# Nanobody changes at a MaoC-like protein surface

A phenylalanine on one helix of the target, a MaoC-like domain-containing protein from Pseudomonadota, meets the starting nanobody's CDR1, CDR3 and framework at once. All structures and outcomes here are computed, not measured, with each effect inferred by comparing predicted interfaces.

Target sequence: MSYAAGEALPPFVIESVSPDAMKQWAVFLADPNPIHLNVEVVKAKGLGDRVINQGPINVAYMMNMLMAAFPDGRIERMESRFLDNVYGGEKAVVSGTVTAVDGDRIDCAVQLDVDGRGTVNSATATIELTR

Starting nanobody: EVQLQESGGGLVQAGGSLRLSCAASGSISNAILLGWYRQAPGKQREVVAVILLLSLIRYVDSVKGRFTISRDNAKNTVYLQMNSLKPEDTAVYYCNVVRLGTSFESEWGKGTLVTVSS

The two are predicted to dock like this:
């Protein structure tokens, strides 16, 4: 693994955020919040006209990009910040850069962007290479 | 791909304790969810406890203060410590590991029976 500080990581693309994945996640967490499942509830709450992705799925997209970039690594630490909702059917892209390298420890800045709406989530992460 | 094996179930008196283990055949370090679920006869499978996004722990209300989920990444094992057991905790307990690729990838164990007698 040979990324340098300042180097861009390969992006992870979600071509269309999946309402079916939201249903599966609701089962795994027993999360009954209908904004993930029922468009009429989203409308009634004034949040738009499409189902809203669960926050943990947005973070998991960023984790997937990091794991693809560092297949021999472990995510030691990750801190994320929610900035806006992600809606079903939207195209999203995870991008990131290496911000520091210290031996087997690599720091990254990561963001999740929605096509046409900009950054909806951001994170910092530390990767430990496992050799 | 990853295989899961639960153990530690059995018959126990109300008020007693059990520790469940879920051994994975591969790494769990980067799993987005590690969880324990249970299914009582005639009921749907329900969440008991989860470790979410590496470190966030959530419990169903009925087990808070009595059950503790934990993991040992070096042994690729997830645990459920069950204290102050009640007859309504009687169920088959399942372990689950969730990974996210292009879609959710979920692995279930075969389950281990816990019977709590009064």
């Amino acid at each position: 693994m040979s990324y340098a500080a300042g180097e861009a990581l390969p992006p992870f693309v979600i071509e269309s955020v999946s309402p079916d994945a939201m249903k599966q996640w609701a089962v795994f967490l027993a999360d009954p919040n209908p904004i993930h499942l029922n468009v009429e509830v989203v409308k009634a709450k004034g949040l738009g006209d499409r189902v809203i992705n669960q926050g943990p799925i947005n973070v998991a997209y960023m984790m997937n990009m990091l794991m693809a970039a560092f297949p021999d690594g472990r995510i030691e630490r990750m801190e994320s910040r929610f900035l806006d909702n992600v809606y079903g059917g939207e195209k999203a892209v995870v991008s990131g850069t290496v911000t520091a390298v210290d031996g087997d420890r690599i720091d990254c800045a990561v963001q999740l962007d929605v096509d046409g709406r900009g950054t909806v989530n951001s994170a910092t992460a530390t990767i430990e290479l496992t050799r | 791909e990853v295989q899961l094996q639960e153990s530690g179930g059995g018959l126990v008196q109300a008020g007693g304790s059990l520790r469940l283990s879920c051994a994975a055949s591969g790494s769990i370090s980067n799993a987005i969810l590690l969880g324990w679920y249970r299914q009582a006869p005639g009921k749907q499978r329900e969440v008991v406890a989860v470790i979410l996004l590496l470190s966030l722990i959530r419990y169903v209300d009925s087990v808070k203060g009595r059950f503790t989920i934990s993991r040992d990444n070096a042994k690729n094992t997830v645990y459920l410590q069950m204290n102050s057991l009640k007859p309504e905790d009687t169920a088959v307990y399942y372990c689950n590991v969730v990974r996210l690729g292009t879609s959710f990838e979920s692995e279930w164990g075969k389950g281990t029976l816990v019977t709590v007698s009064s």

Numbering is sequential along each chain and follows no antibody scheme. Changes are always to the binder.

## 1. N30→G and V98→I

With N30→G in CDR1 and V98→I in CDR3, the candidate ranks worse than the start. N30 rests against target M67 and hydrogen-bonds to the backbone of G73 and I75, all of which glycine gives up. Position 98 meets target F28 either way, making N30→G the likelier cause.

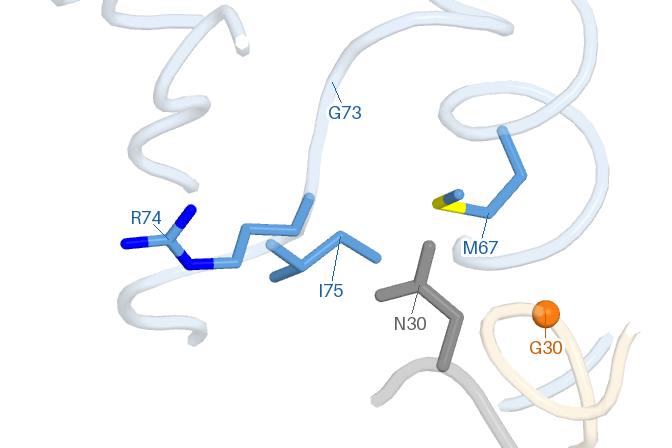
N30→G near target M67, G73, R74 and I75, with the old side chain gray, the new orange and the target blue. The close-ups each come from a single predicted structure, whose polar contacts are dashed; only those that persist from model to model count as bonds in the text.

## 2. R58→N and L100→Y

Combining R58→N in CDR2 with L100→Y in CDR3 is predicted to bind better, and sets a new baseline. Position 58 loses a faint touch on target L29. L100 lies against target A60, Y61 and N64, with a backbone hydrogen bond to N64, whereas tyrosine only grazes N64. These contacts do not explain the gain.

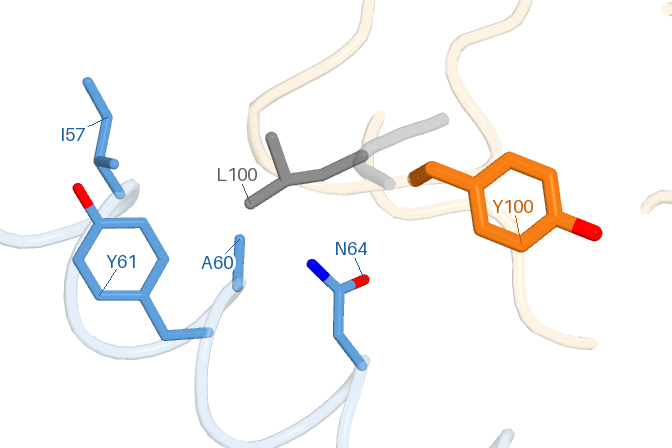
L100→Y beside target I57, A60, Y61 and N64.

## 3. L53→V and T102→A

L53→V in CDR2 and T102→A in CDR3 are expected to hurt badly. Position 53 trades target P56 and V59 for M63, position 102 leaves target Y61, and binder I32 loses target W25. Both side chains shrink, which may leave the interface underfilled.

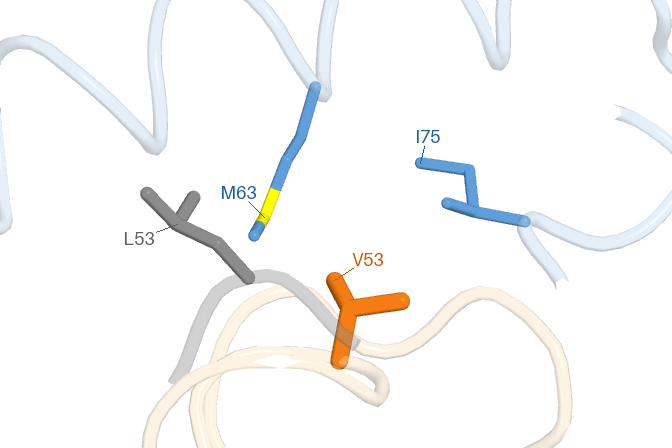
L53→V near target M63 and I75, with the old binder overlaid on the new pose.

## 4. N30→V and L54→Y

The candidate carrying N30→V and the CDR2 change L54→Y ranks far worse. It cannot be placed reliably, so its contacts are unknown. Valine lacks the hydrogen-bonding amide of N30, and tyrosine may be too large where L54 meets target M63 and I75. Either could be responsible.

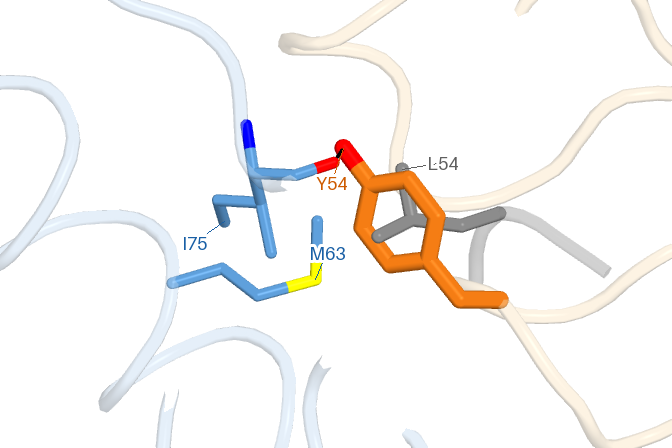
L54→Y with target M63 and I75.

## 5. L53→I and F104→P

L53→I with F104→P in CDR3 ranks better, and both join the baseline. Isoleucine keeps target P56 and V59 and adds M63, plausibly fitting this hydrophobic patch more fully. Proline retains the contacts of F104 with target Q24, W25 and F28, and may stiffen the loop. Their contributions are not separated here.

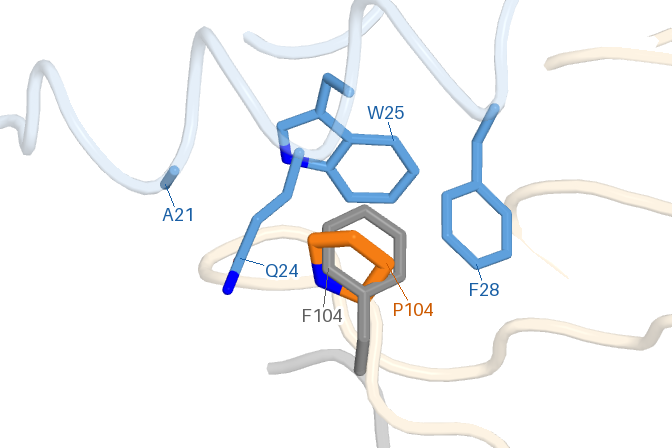
F104→P against target A21, Q24, W25 and F28.

## 6. I32→V and N58→G

With I32→V in CDR1 and N58→G, the nanobody is predicted to bind far worse. Valine keeps target A60 and M63 and adds W25, while position 58 has no stable contact in either form. Elsewhere, binder Y100 gains target N64, but P104 loses target Q24 and W25, suggesting an indirect disturbance of CDR3.

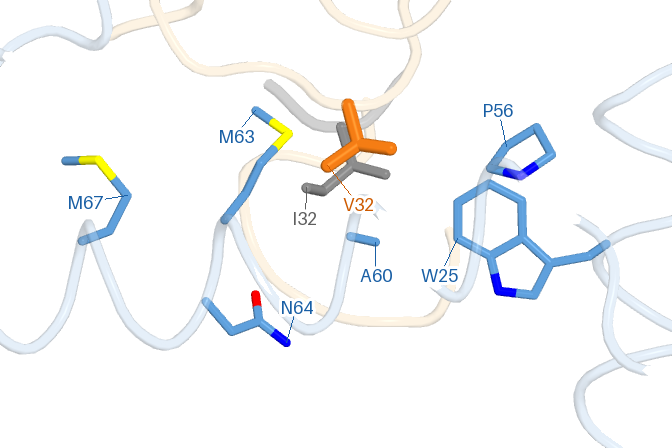
I32→V among target W25, P56, A60, M63, N64 and M67.

## 7. N58→R and V98→I

Together, N58→R and V98→I are expected to help, and both carry forward. The restored arginine brushes target L29, D31 and P56, and might benefit from the negative charge of D31. Isoleucine meets target W25 and F28 as valine does, perhaps covering the rings better. Its presence here strengthens the case against N30→G in candidate 1.

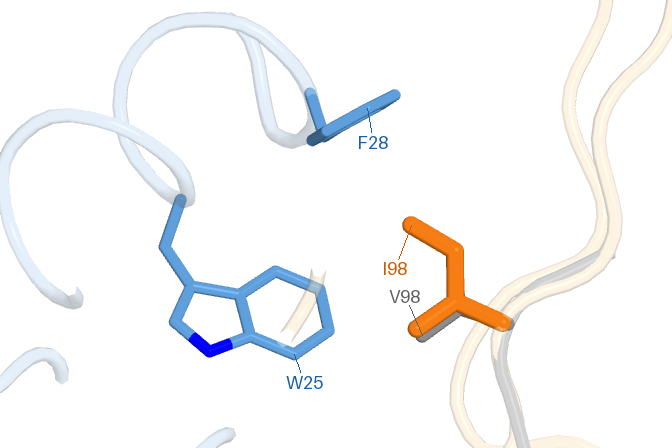
V98→I beside target W25 and F28.

## 8. I32→V and P104→Y

Pairing I32→V with P104→Y ranks far worse. Position 32 keeps its partners. Proline sits against target A21, Q24, W25 and F28, while tyrosine only skims Q24 and F28. Binder N96 gains target F28, but the backbone hydrogen bond from binder R99 to target N64 disappears. Tyrosine may fit poorly, although I32→V, shared with candidate 6, is also suspect.

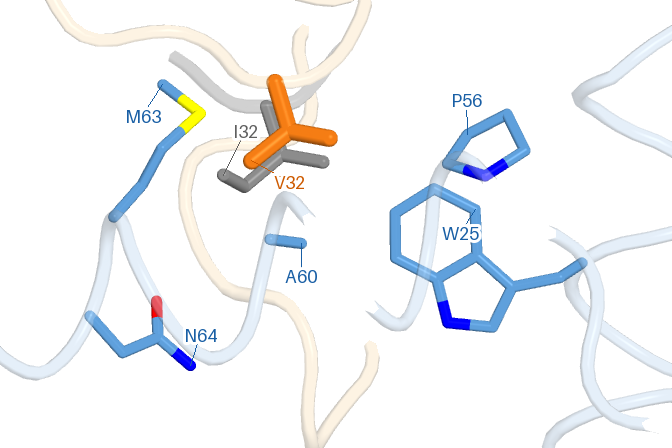
I32→V with target W25, P56, A60, M63 and N64.

## 9. L33→I and P104→F

L33→I in CDR1 plus the reversion P104→F is predicted to bind much worse. Position 33 still meets target W25 and F28, but position 104 loses target A21. Binder N30 loses its packing against target I75, I98 leaves target W25, and R99 no longer bonds to target N64. Such scattered losses suggest a shifted fit.

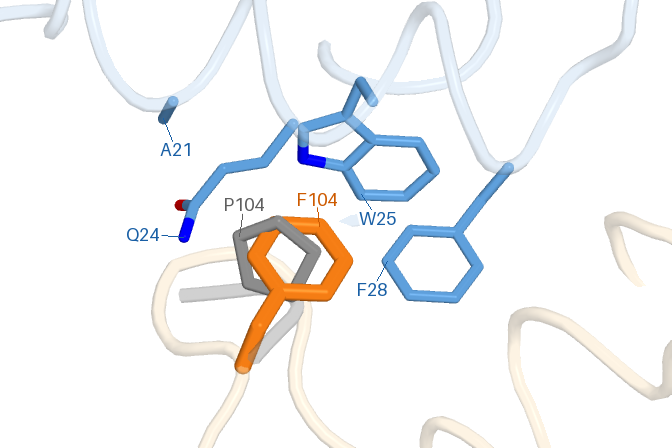
P104→F against target A21, Q24, W25 and F28.

## 10. N30→R and G101→E

N30→R and the CDR3 change G101→E are expected to hurt greatly. Arginine touches target M67 and bonds to its backbone, but abandons G73 and I75. The backbone hydrogen bonds from G101 to target W25 and N64 give way to glancing contacts, perhaps because glutamate crowds the loop. Binder S29 also loses target R74, and R99 its bond to target N64.

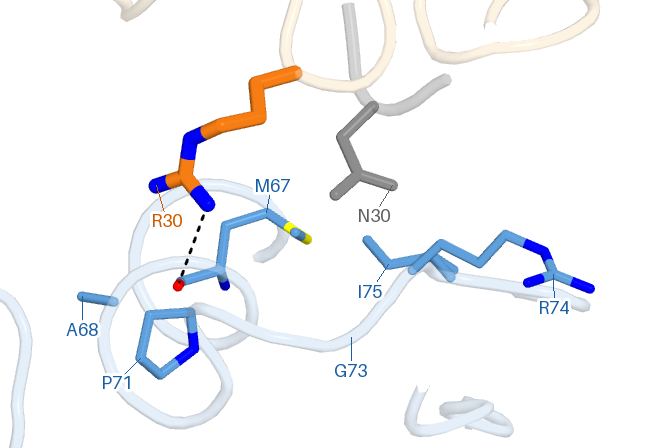
N30→R near target M67, A68, P71, G73, R74 and I75.

## 11. S29→T and L52→W

With S29→T in CDR1 and L52→W in CDR2, the candidate ranks far worse. Threonine preserves the contact with target R74, while position 52 switches from target L29 to P56. Binder L33 moves from target W25 to L29, N30 loses its packing against target I75, and R99 its bond to target N64. Tryptophan's bulk plausibly displaces its neighbours.

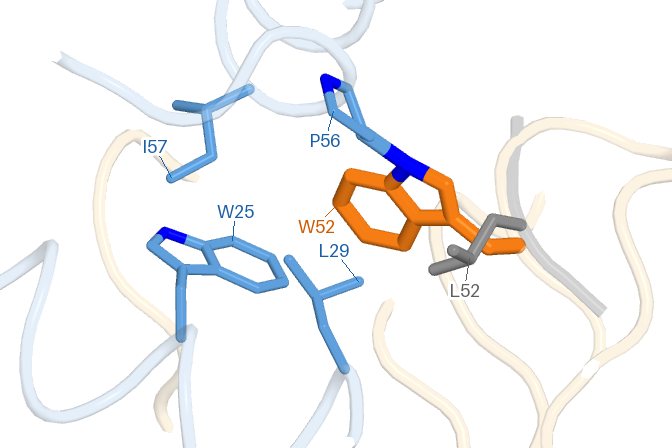
L52→W among target W25, L29, P56 and I57.

## 12. P104→F and E105→P

Moving the CDR3 proline along, through P104→F and E105→P, is expected to hurt severely. Position 104 again loses target A21, and position 105 its light touch on target Q24. Binder N96 gains target F28, but N30 and R99 suffer the same losses as in candidate 9. Proline at 105 apparently cannot substitute for proline at 104.

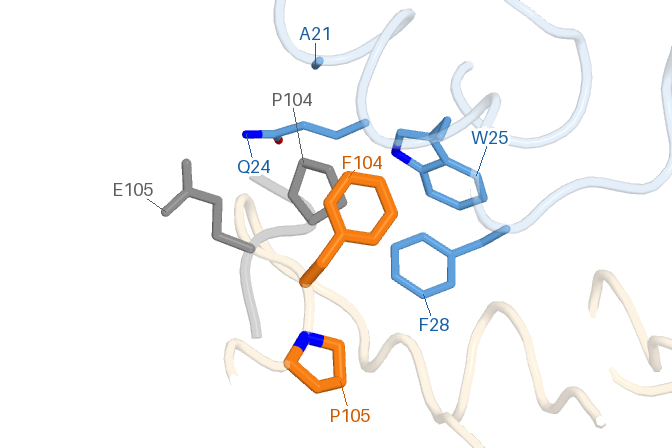
P104→F and E105→P with target A21, Q24, W25 and F28.

## 13. Y100→R and E105→W

Y100→R with E105→W ranks about level with the baseline, which stays in place. Arginine grazes target W25 and N64 as tyrosine does, and tryptophan drops the faint contact with target Q24. Binder R99 gains target M67. Both changed positions seem peripheral enough to accept very different chemistry.

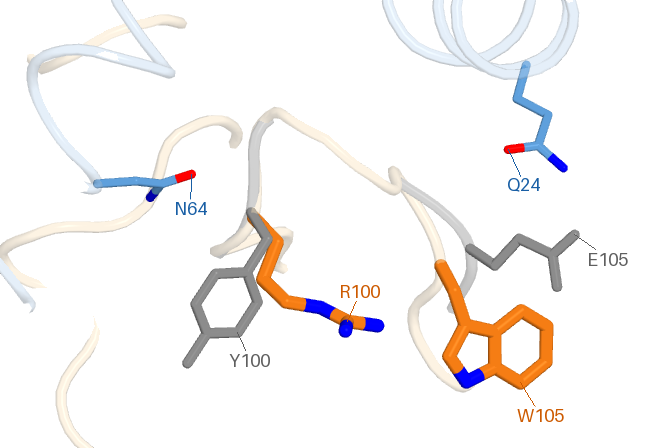
Y100→R and E105→W near target Q24 and N64.

## 14. N30→D and L52→R

The candidate with N30→D and L52→R is predicted to bind far worse. Aspartate keeps target M67 but loses the bonds to G73 and I75, possibly because its side chain cannot donate a hydrogen bond. Arginine exchanges hydrophobic contact with target L29 for a brush against P56. Binder S29 and L54 lose target R74 and M63, respectively.

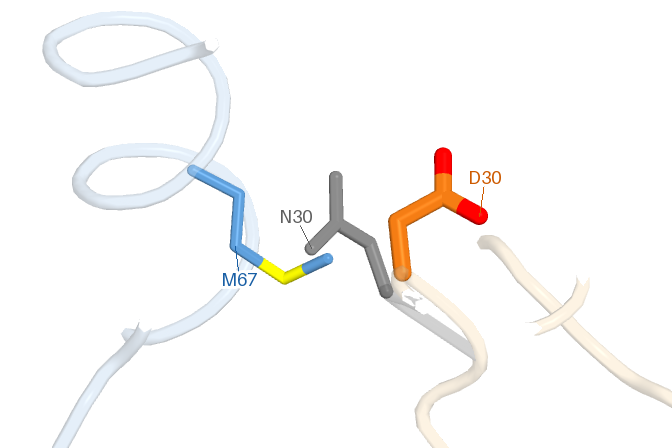
N30→D beside target M67, with the old binder overlaid on the new pose.

## 15. S29→G and N30→R

S29→G alongside N30→R ranks much worse. Glycine gives up target R74, while arginine retains target M67 and the G73 bond but loses I75. Backbone hydrogen bonds from binder R99 to target N64 and from G101 to target W25 also vanish, suggesting that CDR1 helps position CDR3.

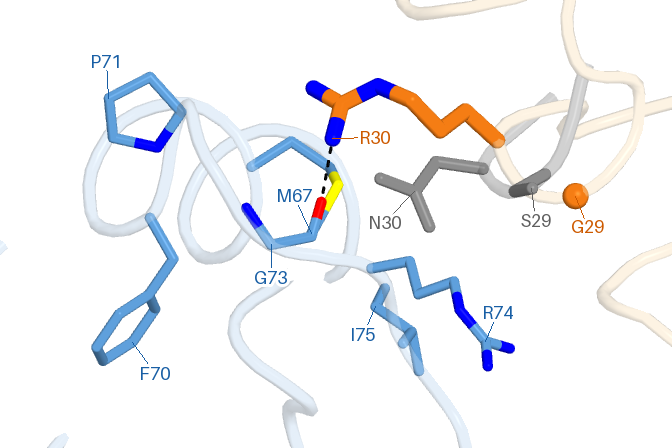
N30→R and S29→G near target M67, F70, P71, G73, R74 and I75.

## What the target wants

Candidate 7 is the best overall. It differs from the start by L53→I, V98→I, L100→Y and F104→P, ranks far better, and has a confidently predicted interface.

Final nanobody: EVQLQESGGGLVQAGGSLRLSCAASGSISNAILLGWYRQAPGKQREVVAVILILSLIRYVDSVKGRFTISRDNAKNTVYLQMNSLKPEDTAVYYCNVIRYGTSPESEWGKGTLVTVSS

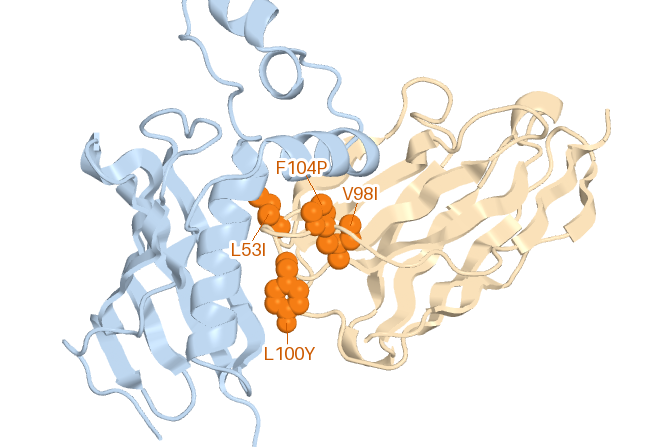
The final complex, with the target pale blue, the binder pale orange and side chains that differ from the start as orange spheres.

The predictions favor hydrophobic cover for target W25 and F28, supplied by binder L33, I98 and a compact P104, with framework Y37 and W108 also meeting F28. They favor medium aliphatic side chains at binder I32, L52, I53 and L54, over the patch around target L29, P56 and M63.

The preferred polar anchors are binder N30, whose amide suits the backbone of target G73 and I75, and the backbones of R99 and G101 beside target N64. Binder positions 100 and 105 look more permissive.

Changes come in pairs, so individual preferences remain inferences. Still, the predictions argue against replacing N30, shortening I32, I53 or T102, placing bulky or charged residues at 52 or 101, and returning an aromatic ring to 104.